The target is a Knr4/Smi1-like domain-containing protein from Lactobacillales.

Target sequence: MWLELLEKIERIESGYGEKLNSPINLDKIKSLSKNEINEVKIFIEQEYSRFLTKVNGLDFNGSVLYGLKTDDNCSAEVYDFFEYNNIWHEVEENKPFVFIGENNISWFVHNPSNDEYLELDMPSAEVVEKFNSLDDLLESFLSDAIEYAS

Starting minibinder: RRRRERSFEVLKEILDLIKEGIEELNTVEELREFEDKVEEILEEALEEGEITPRFARAVIMILQQLVKGAIEKEEEEEKKKR

Modelled complex:
């Protein structure tokens, strides 16, 4: 379960005097602006909120899961979900995907058209791996992040 | 509408300028010079603390992809003139 991996990362960060980002409230997730990308907003509300209510994004040694900048947590350590999806969507090949996170070599995404979770090669968008669920994607992502840090 | 809206507005402006600049250029040399100039602007913004390192990296990656596509289109057109 990715929750156990997140706890391990928290312990590693604490050993260096660092803290994980505070969780975000469900009420704030539901109040997301109507000006945001609709497919990304739906994904956050329906699926990604499970992660955000534990930690509002993550940057662990260059392995990044996006979070949400709000008025009360607009720190440089939160890589905004909508900002990075807007950046990536400037390339036509990337537009089908909701981008969840990245490391130095891959993007981690959801394809809402067929409900697939994927690791894509950065920058080619070629499929490297498929996952059955968000939970499996997060588990693989965090497991790799921990392995690279050791 | 504070830092989040300002950051989003800056992002949209940067991306629009990149796309508009590329569309107006017709040679590989012009496209490469444009790429270098935008990278310099982004590096200055990073040094001044207006953008983060990861934001700069992401925009530079997109810039490189868009310029590469434009160069490939120009090189195909030169092949046809052969």
């Amino acid at each position: 379960m990715w929750l156990e991996l997140l706890e391990k990362i928290e312990r590693i960060e604490s050993g260096y005097g660092e803290k994980l980002n505070s969780p975000i409230n469900l009420d704030k997730i539901k109040s997301l602006s109507k000006n945001e990308i609709n497919e990304v907003k739906i994904f956050i509300e329906q699926e990604y909120s499970r992660f955000l209510t534990k930690v509002n994004g993550l940057d662990f040694n260059g392995s990044v899961l996006y979070g949400l900048k709000t008025d009360d947590n607009c720190s440089a350590e939160v890589y905004d979900f909508f900002e990075y999806n807007n950046i990536w969507h400037e390339v036509e090949e990337n537009k089908p995907f909701v981008f969840i996170g990245e490391n130095n070599i891959s993007w981690f995404v959801h394809n809402p058209s067929n409900d697939e979770y994927l690791e894509l090669d950065m920058p080619s968008a070629e499929v490297v791996e498929k996952f059955n669920s968000l939970d499996d994607l997060l588990e693989s992502f965090l497991s790799d992040a921990i392995e690279y840090a050791s | 509408r504070r830092r989040r809206e300002r950051s989003f507005e800056v992002l949209k402006e940067i991306l629009d300028l990149i796309k508009e600049g590329i569309e107006e250029l017709n040679t590989v040399e012009e496209l490469r010079e444009f790429e270098d100039k935008v990278e310099e602007i982004l590096e200055e913004a990073l040094e001044e603390g207006e953008i983060t390192p990861r934001f700069a990296r992401a925009v530079i990656m997109i810039l490189q992809q868009l310029v590469k596509g434009a160069i490939e289109k120009e090189e195909e057109e030169e092949k046809k003139k052969r």

All structures and binding outcomes here are computed predictions, not measurements.

## Variant 1: R54A

What is the expected effect of R54A on binding?

It is expected to diminish binding. Arg54, on the binder's third helix, forms a salt bridge with the target's Glu102, hydrogen-bonds to its Gly62 backbone and lies against its Val64, Tyr79 and Tyr84. Alanine has neither the charge nor the reach for this, which may explain why no reliable complex emerges.

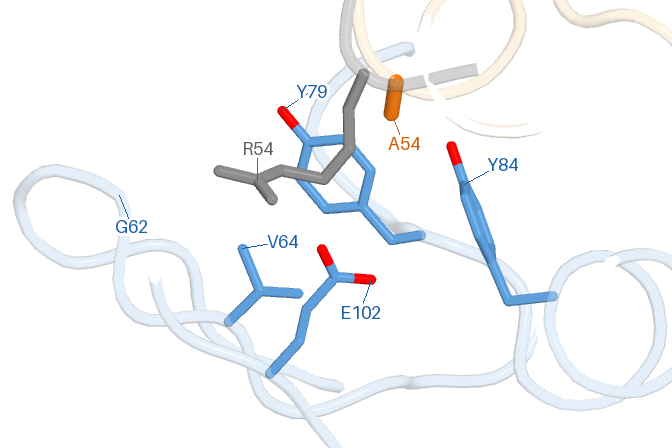
R54A overlaid on the earlier pose, with the old side chain gray, the new one orange and target Gly62, Val64, Tyr79, Tyr84 and Glu102 blue. Only one of the repeated predictions is pictured each time, with dashes for its possible hydrogen bonds; the text follows the consensus of the predictions, so the two can differ.

## Variant 2: A58L and Q65I

Is complex formation favored or disfavored by A58L with Q65I?

It is predicted to be disfavored. The binder's Ala58 nestles against target Tyr84, Ile87 and Trp88, and its Gln65 against target Val91 and Pro123. The variant cannot be placed with confidence. Leucine may crowd a tight space, but either substitution could be responsible.

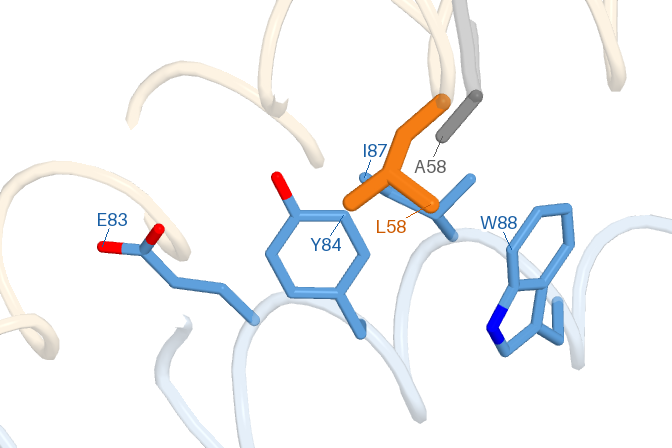
A58L overlaid on the earlier pose, beside target Tyr84, Ile87 and Trp88.

## Variant 3: R54K

How does R54K compare with the best design so far?

It probably underperforms, and its predicted placement is uncertain. Lysine keeps the positive charge but lacks arginine's broad hydrogen-bonding tip, so in this setting it may struggle to engage target Gly62 and Glu102 together.

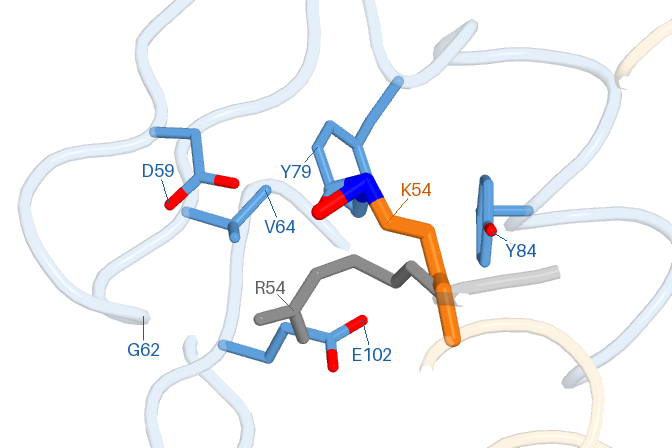
R54K near target Gly62, Tyr79, Tyr84 and Glu102.

## Variant 4: R1N and R57D

Do R1N and R57D make a better or a worse binder?

The prediction is a worse binder, with no dependable binding geometry. The binder's Arg1 sits in a loop without lasting target contact, whereas Arg57, on its third helix, pairs with target Glu102. Aspartate would set like charges together, making R57D the likelier cause.

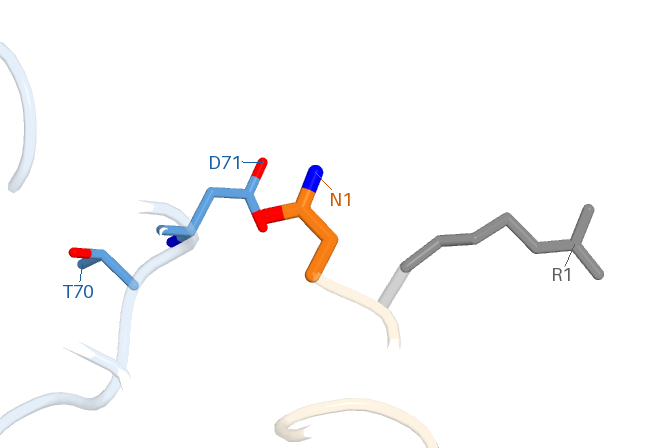
R1N overlaid on the earlier pose, near target Thr70 and Asp71.

## Variant 5: R57L

How does R57L rate as a change to binding?

Harmful, most likely: the prediction settles on no clear complex. Leucine cannot form the salt bridge to target Glu102, which suggests that losing this attraction is costly even without adding repulsion.

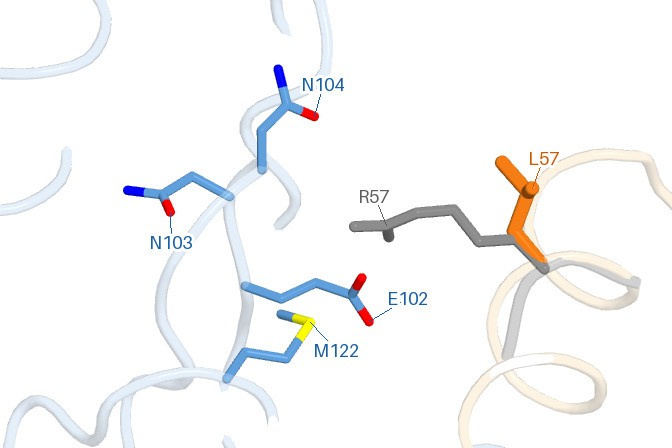
R57L overlaid on the earlier pose, near target Glu102, Asn103 and Met122.

## Variant 6: M61E and I62F

Do M61E and I62F reduce affinity for the target?

Yes, predicted affinity falls, and the binder's position becomes uncertain. On its third helix, Met61 rests on target Trp88, Met122 and Pro123, and Ile62 on target Ile87, Trp88 and Val91. Burying a charge in this hydrophobic patch could be costly, as could fitting in a bulky ring.

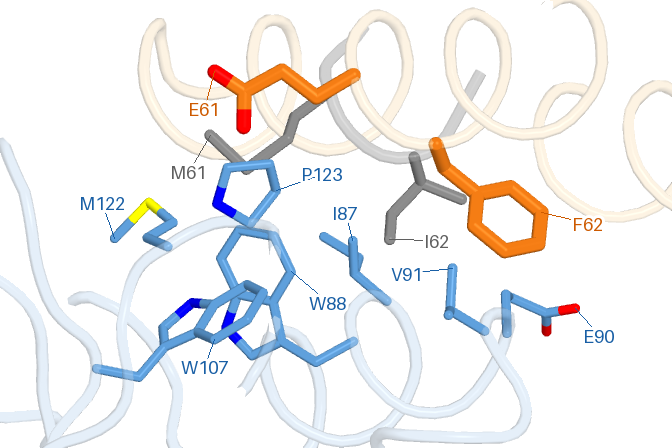
M61E and I62F overlaid on the earlier pose, against target Ile87, Trp88, Val91 and Met122.

## Variant 7: M61V

What effect should M61V have on binding?

It is expected to enhance binding greatly, and replaces the starting sequence as the best design so far. Valine keeps methionine's contacts with target Trp88 and Met122 and trades Pro123 for Trp107.

The binder shifts: its Gln64 meets target Pro123, its Gln65 hydrogen-bonds to target Asn94, and its Lys19 to the backbone of target Glu90, while its Arg54 releases target Gly62. The shorter hydrophobic side chain plausibly lets the helix seat more snugly.

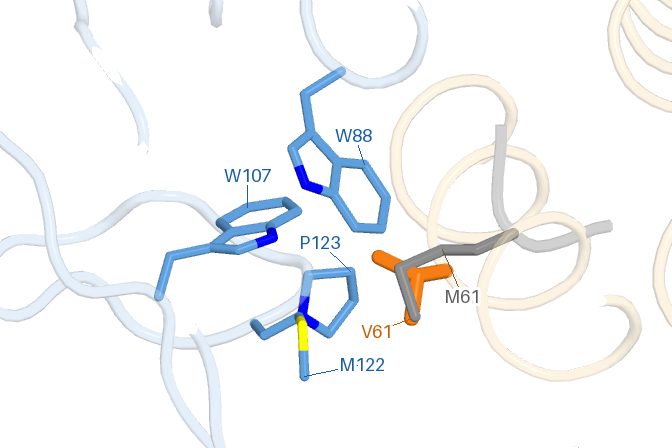
M61V among target Trp88, Trp107, Met122 and Pro123.

## Variant 8: R54Y and Q65E

Do R54Y and Q65E favor or disfavor complex formation?

They strongly disfavor it in the prediction, leaving no trustworthy arrangement. Beforehand, binder Arg54 leans on target Tyr79, while binder Gln65 touches target Val91, Trp107 and Pro123 and hydrogen-bonds to Asn94. Glutamate would bring charge into largely nonpolar surroundings, and tyrosine replaces a flexible cation with a rigid ring. Either could hurt.

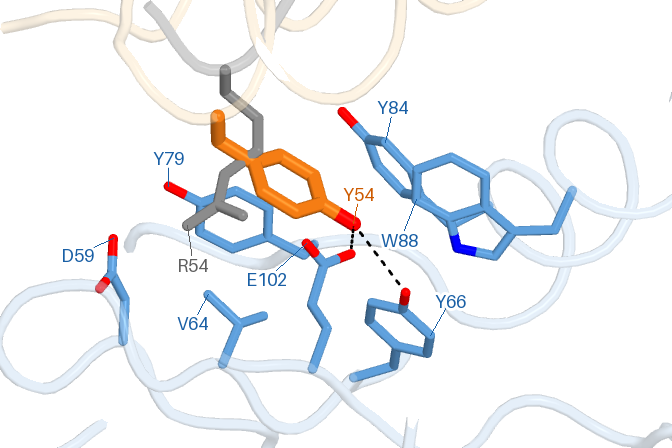
R54Y near target Tyr79, Tyr84 and Glu102.

## Variant 9: R4Q and F8M

How does a binder with R4Q and F8M fare against the best design so far?

It is predicted to outperform it, and both first-helix substitutions carry forward. Binder Arg4 sits near the similarly charged target Lys69, whereas Gln4 hydrogen-bonds to target Glu83. Binder Met8 covers target Glu83 and Ile87 just as phenylalanine does. Relief of repulsion is a reasonable explanation, though neither substitution is tested alone.

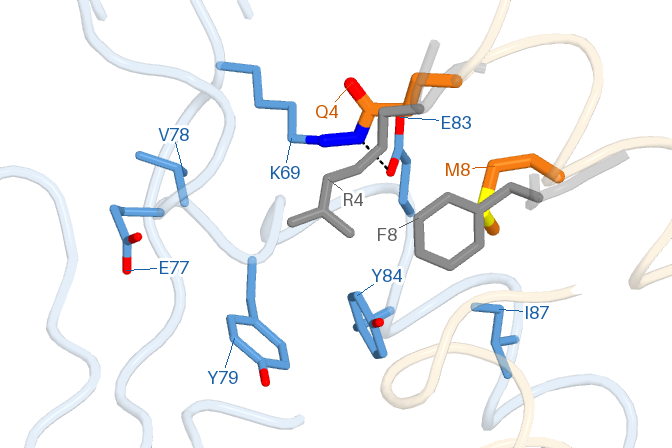
R4Q and F8M beside target Lys69, Glu83 and Ile87.

## Variant 10: Q4Y and A58K

Is the binder better or worse with Q4Y and A58K?

It is computed to be much worse. Binder Tyr4 exchanges the hydrogen bond to target Glu83 for one to the Asp80 backbone, and touches target Lys69 and Tyr84. Binder position 58 moves from target Ile87 to Tyr84 and Trp88.

Meanwhile, binder Arg54 loses hydrogen bonds to the target backbone at Ala76 and Val78, and binder Arg57 loses its salt bridge. The long, charged lysine may disturb these neighbors, although tyrosine could contribute.

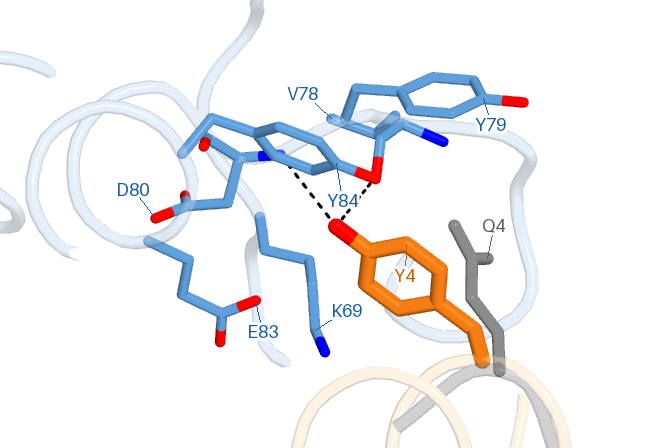
Q4Y near target Lys69, Asp80, Glu83 and Tyr84, with the old binder overlaid on the new pose.

## Variant 11: L15S and R54I

How should L15S with R54I be rated?

The pair is predicted to be harmful. On the binder's first helix, Ser15 gives up leucine's contact with target Glu90. Binder Ile54 lies against target Val64, Tyr79 and Tyr84 but cannot make arginine's hydrogen bonds to the target backbone.

The binder moves, and its Arg57 gains contacts with target Gly62, Glu102 and Asn103, while its Leu11 leaves target Ile87. The gains apparently fail to cover the losses.

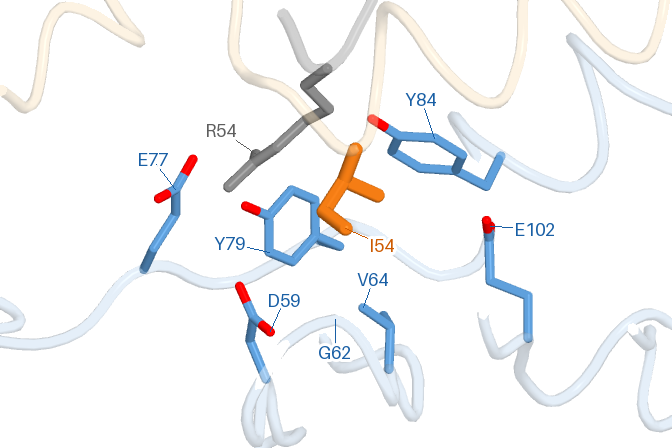
R54I beside target Val64, Tyr79 and Tyr84.

## Variant 12: L11A and L15Y

Do L11A and L15Y lower affinity?

Yes, modelled affinity drops sharply. Binder Ala11 no longer reaches target Ile87. Binder Tyr15 does, and also hydrogen-bonds to target Glu90, but binder Lys19 loses its salt bridge and hydrogen bond to that glutamate. These first-helix losses may outweigh the gains, which include binder Arg54 returning to target Gly62 and Glu102.

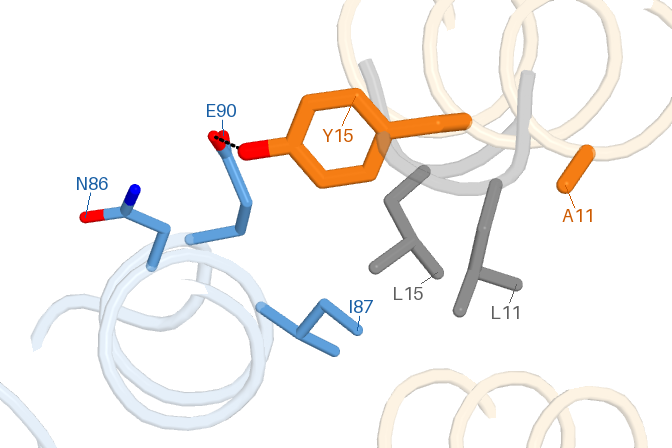
L11A and L15Y near target Ile87 and Glu90, with the old binder overlaid on the new pose.

## Variant 13: L17G and R54K

What are L17G and R54K expected to do to binding?

They are expected to enhance it, and both are kept. Position 17, on the binder's first helix, has no stable target contact before or after. Binder Lys54 retains target Tyr79 and the Ala76 backbone bond but loses the Val78 bond, while binder Phe55 gains contact with target Tyr84.

These contacts do not clearly explain the improvement. R54K alone is unfavorable in the starting design, so its changed surroundings or L17G may make the difference.

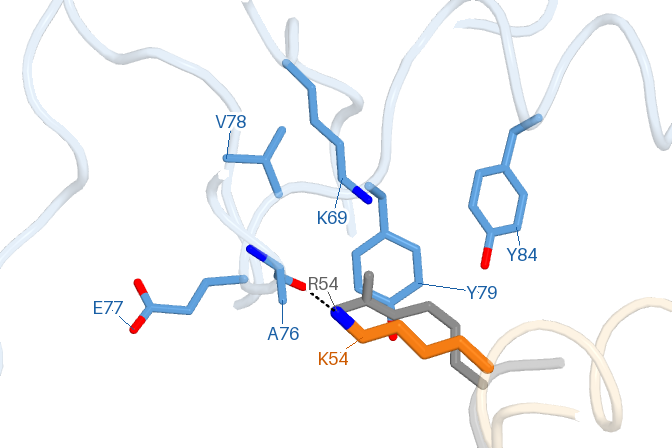
R54K near target Ala76, Val78, Tyr79 and Tyr84.

## Variant 14: K54H

Is complex formation favored or disfavored by K54H?

Disfavored, according to the prediction. Binder His54 touches and hydrogen-bonds to target Tyr79 but loses lysine's bond to the Ala76 backbone. Shorter and mostly neutral, histidine probably suits that target loop less well.

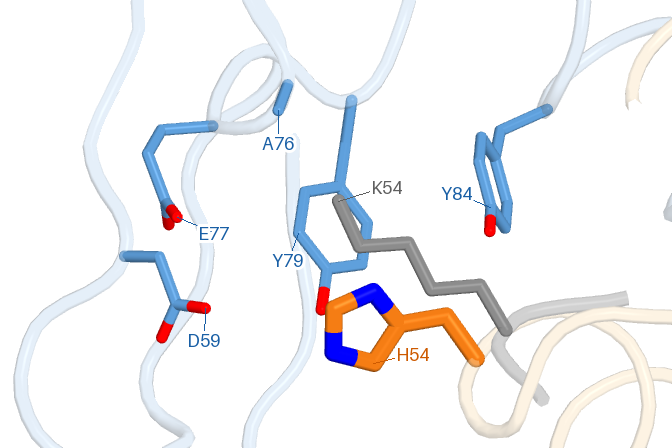
K54H beside target Ala76 and Tyr79.

## Variant 15: K12H and A58V

How do K12H and A58V measure up against the best design so far?

The variant is predicted to underperform. On the binder's first helix, Lys12 only grazes target Glu90, whereas His12 rests against it and forms a hydrogen bond. Binder Val58 keeps alanine's contact with target Trp88, but binder Phe55 loses target Tyr84 and Ile87. Valine's bulk may lift the helix, though histidine could also be responsible.

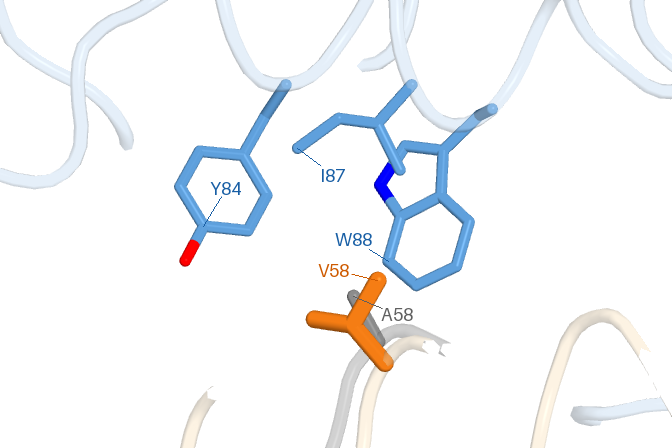
A58V against target Tyr84, Ile87 and Trp88.

## Variant 16: K12H

Does K12H alone make a better or a worse binder?

It makes a worse one in the prediction, although binder His12 again hydrogen-bonds to target Glu90. The contacts do not explain this; perhaps lysine's charge offers a longer-range attraction. The preceding result therefore cannot be pinned on A58V.

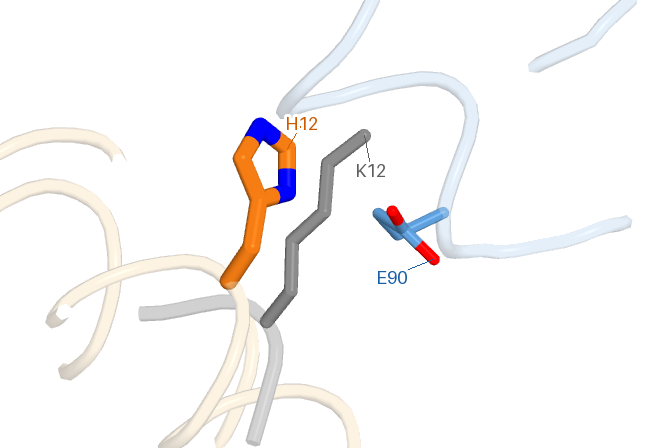
K12H beside target Glu90.

## What the predictions favor

The best design overall is variant 13, which carries R4Q, F8M, L17G, R54K and M61V. It forms a confidently modelled interface and is predicted to bind far better than the start.

Final sequence: RRRQERSMEVLKEILDGIKEGIEELNTVEELREFEDKVEEILEEALEEGEITPKFARAVIVILQQLVKGAIEKEEEEEKKKR

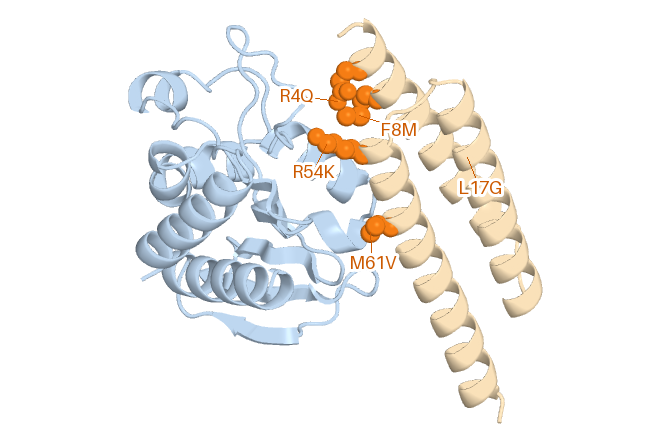
The final complex, with the target pale blue, the binder pale orange and side chains that differ from the start as orange spheres.

The predictions favor a third helix that fits closely over the target's hydrophobic Ile87, Trp88, Val91, Trp107 and Met122. Compact valine at binder position 61 gives the clearest gain, working alongside Phe55, small Ala58, Ile62 and neutral Gln65. The binder's first helix adds nonpolar contacts through Met8, Leu11 and Leu15.

Around this core, positive side chains are favored: binder Arg57 for target Glu102, binder Lys12 and Lys19 near target Glu90, and lysine or arginine at binder position 54, depending on context. Neutral glutamine at binder position 4 may avoid repelling target Lys69.

The predictions discourage removing the positive charge at binder positions 12, 54 or 57. Less certainly, since the evidence comes from paired substitutions, they discourage extra bulk at 58 or 62, acids at 61 or 65, and smaller side chains at 11 or 15.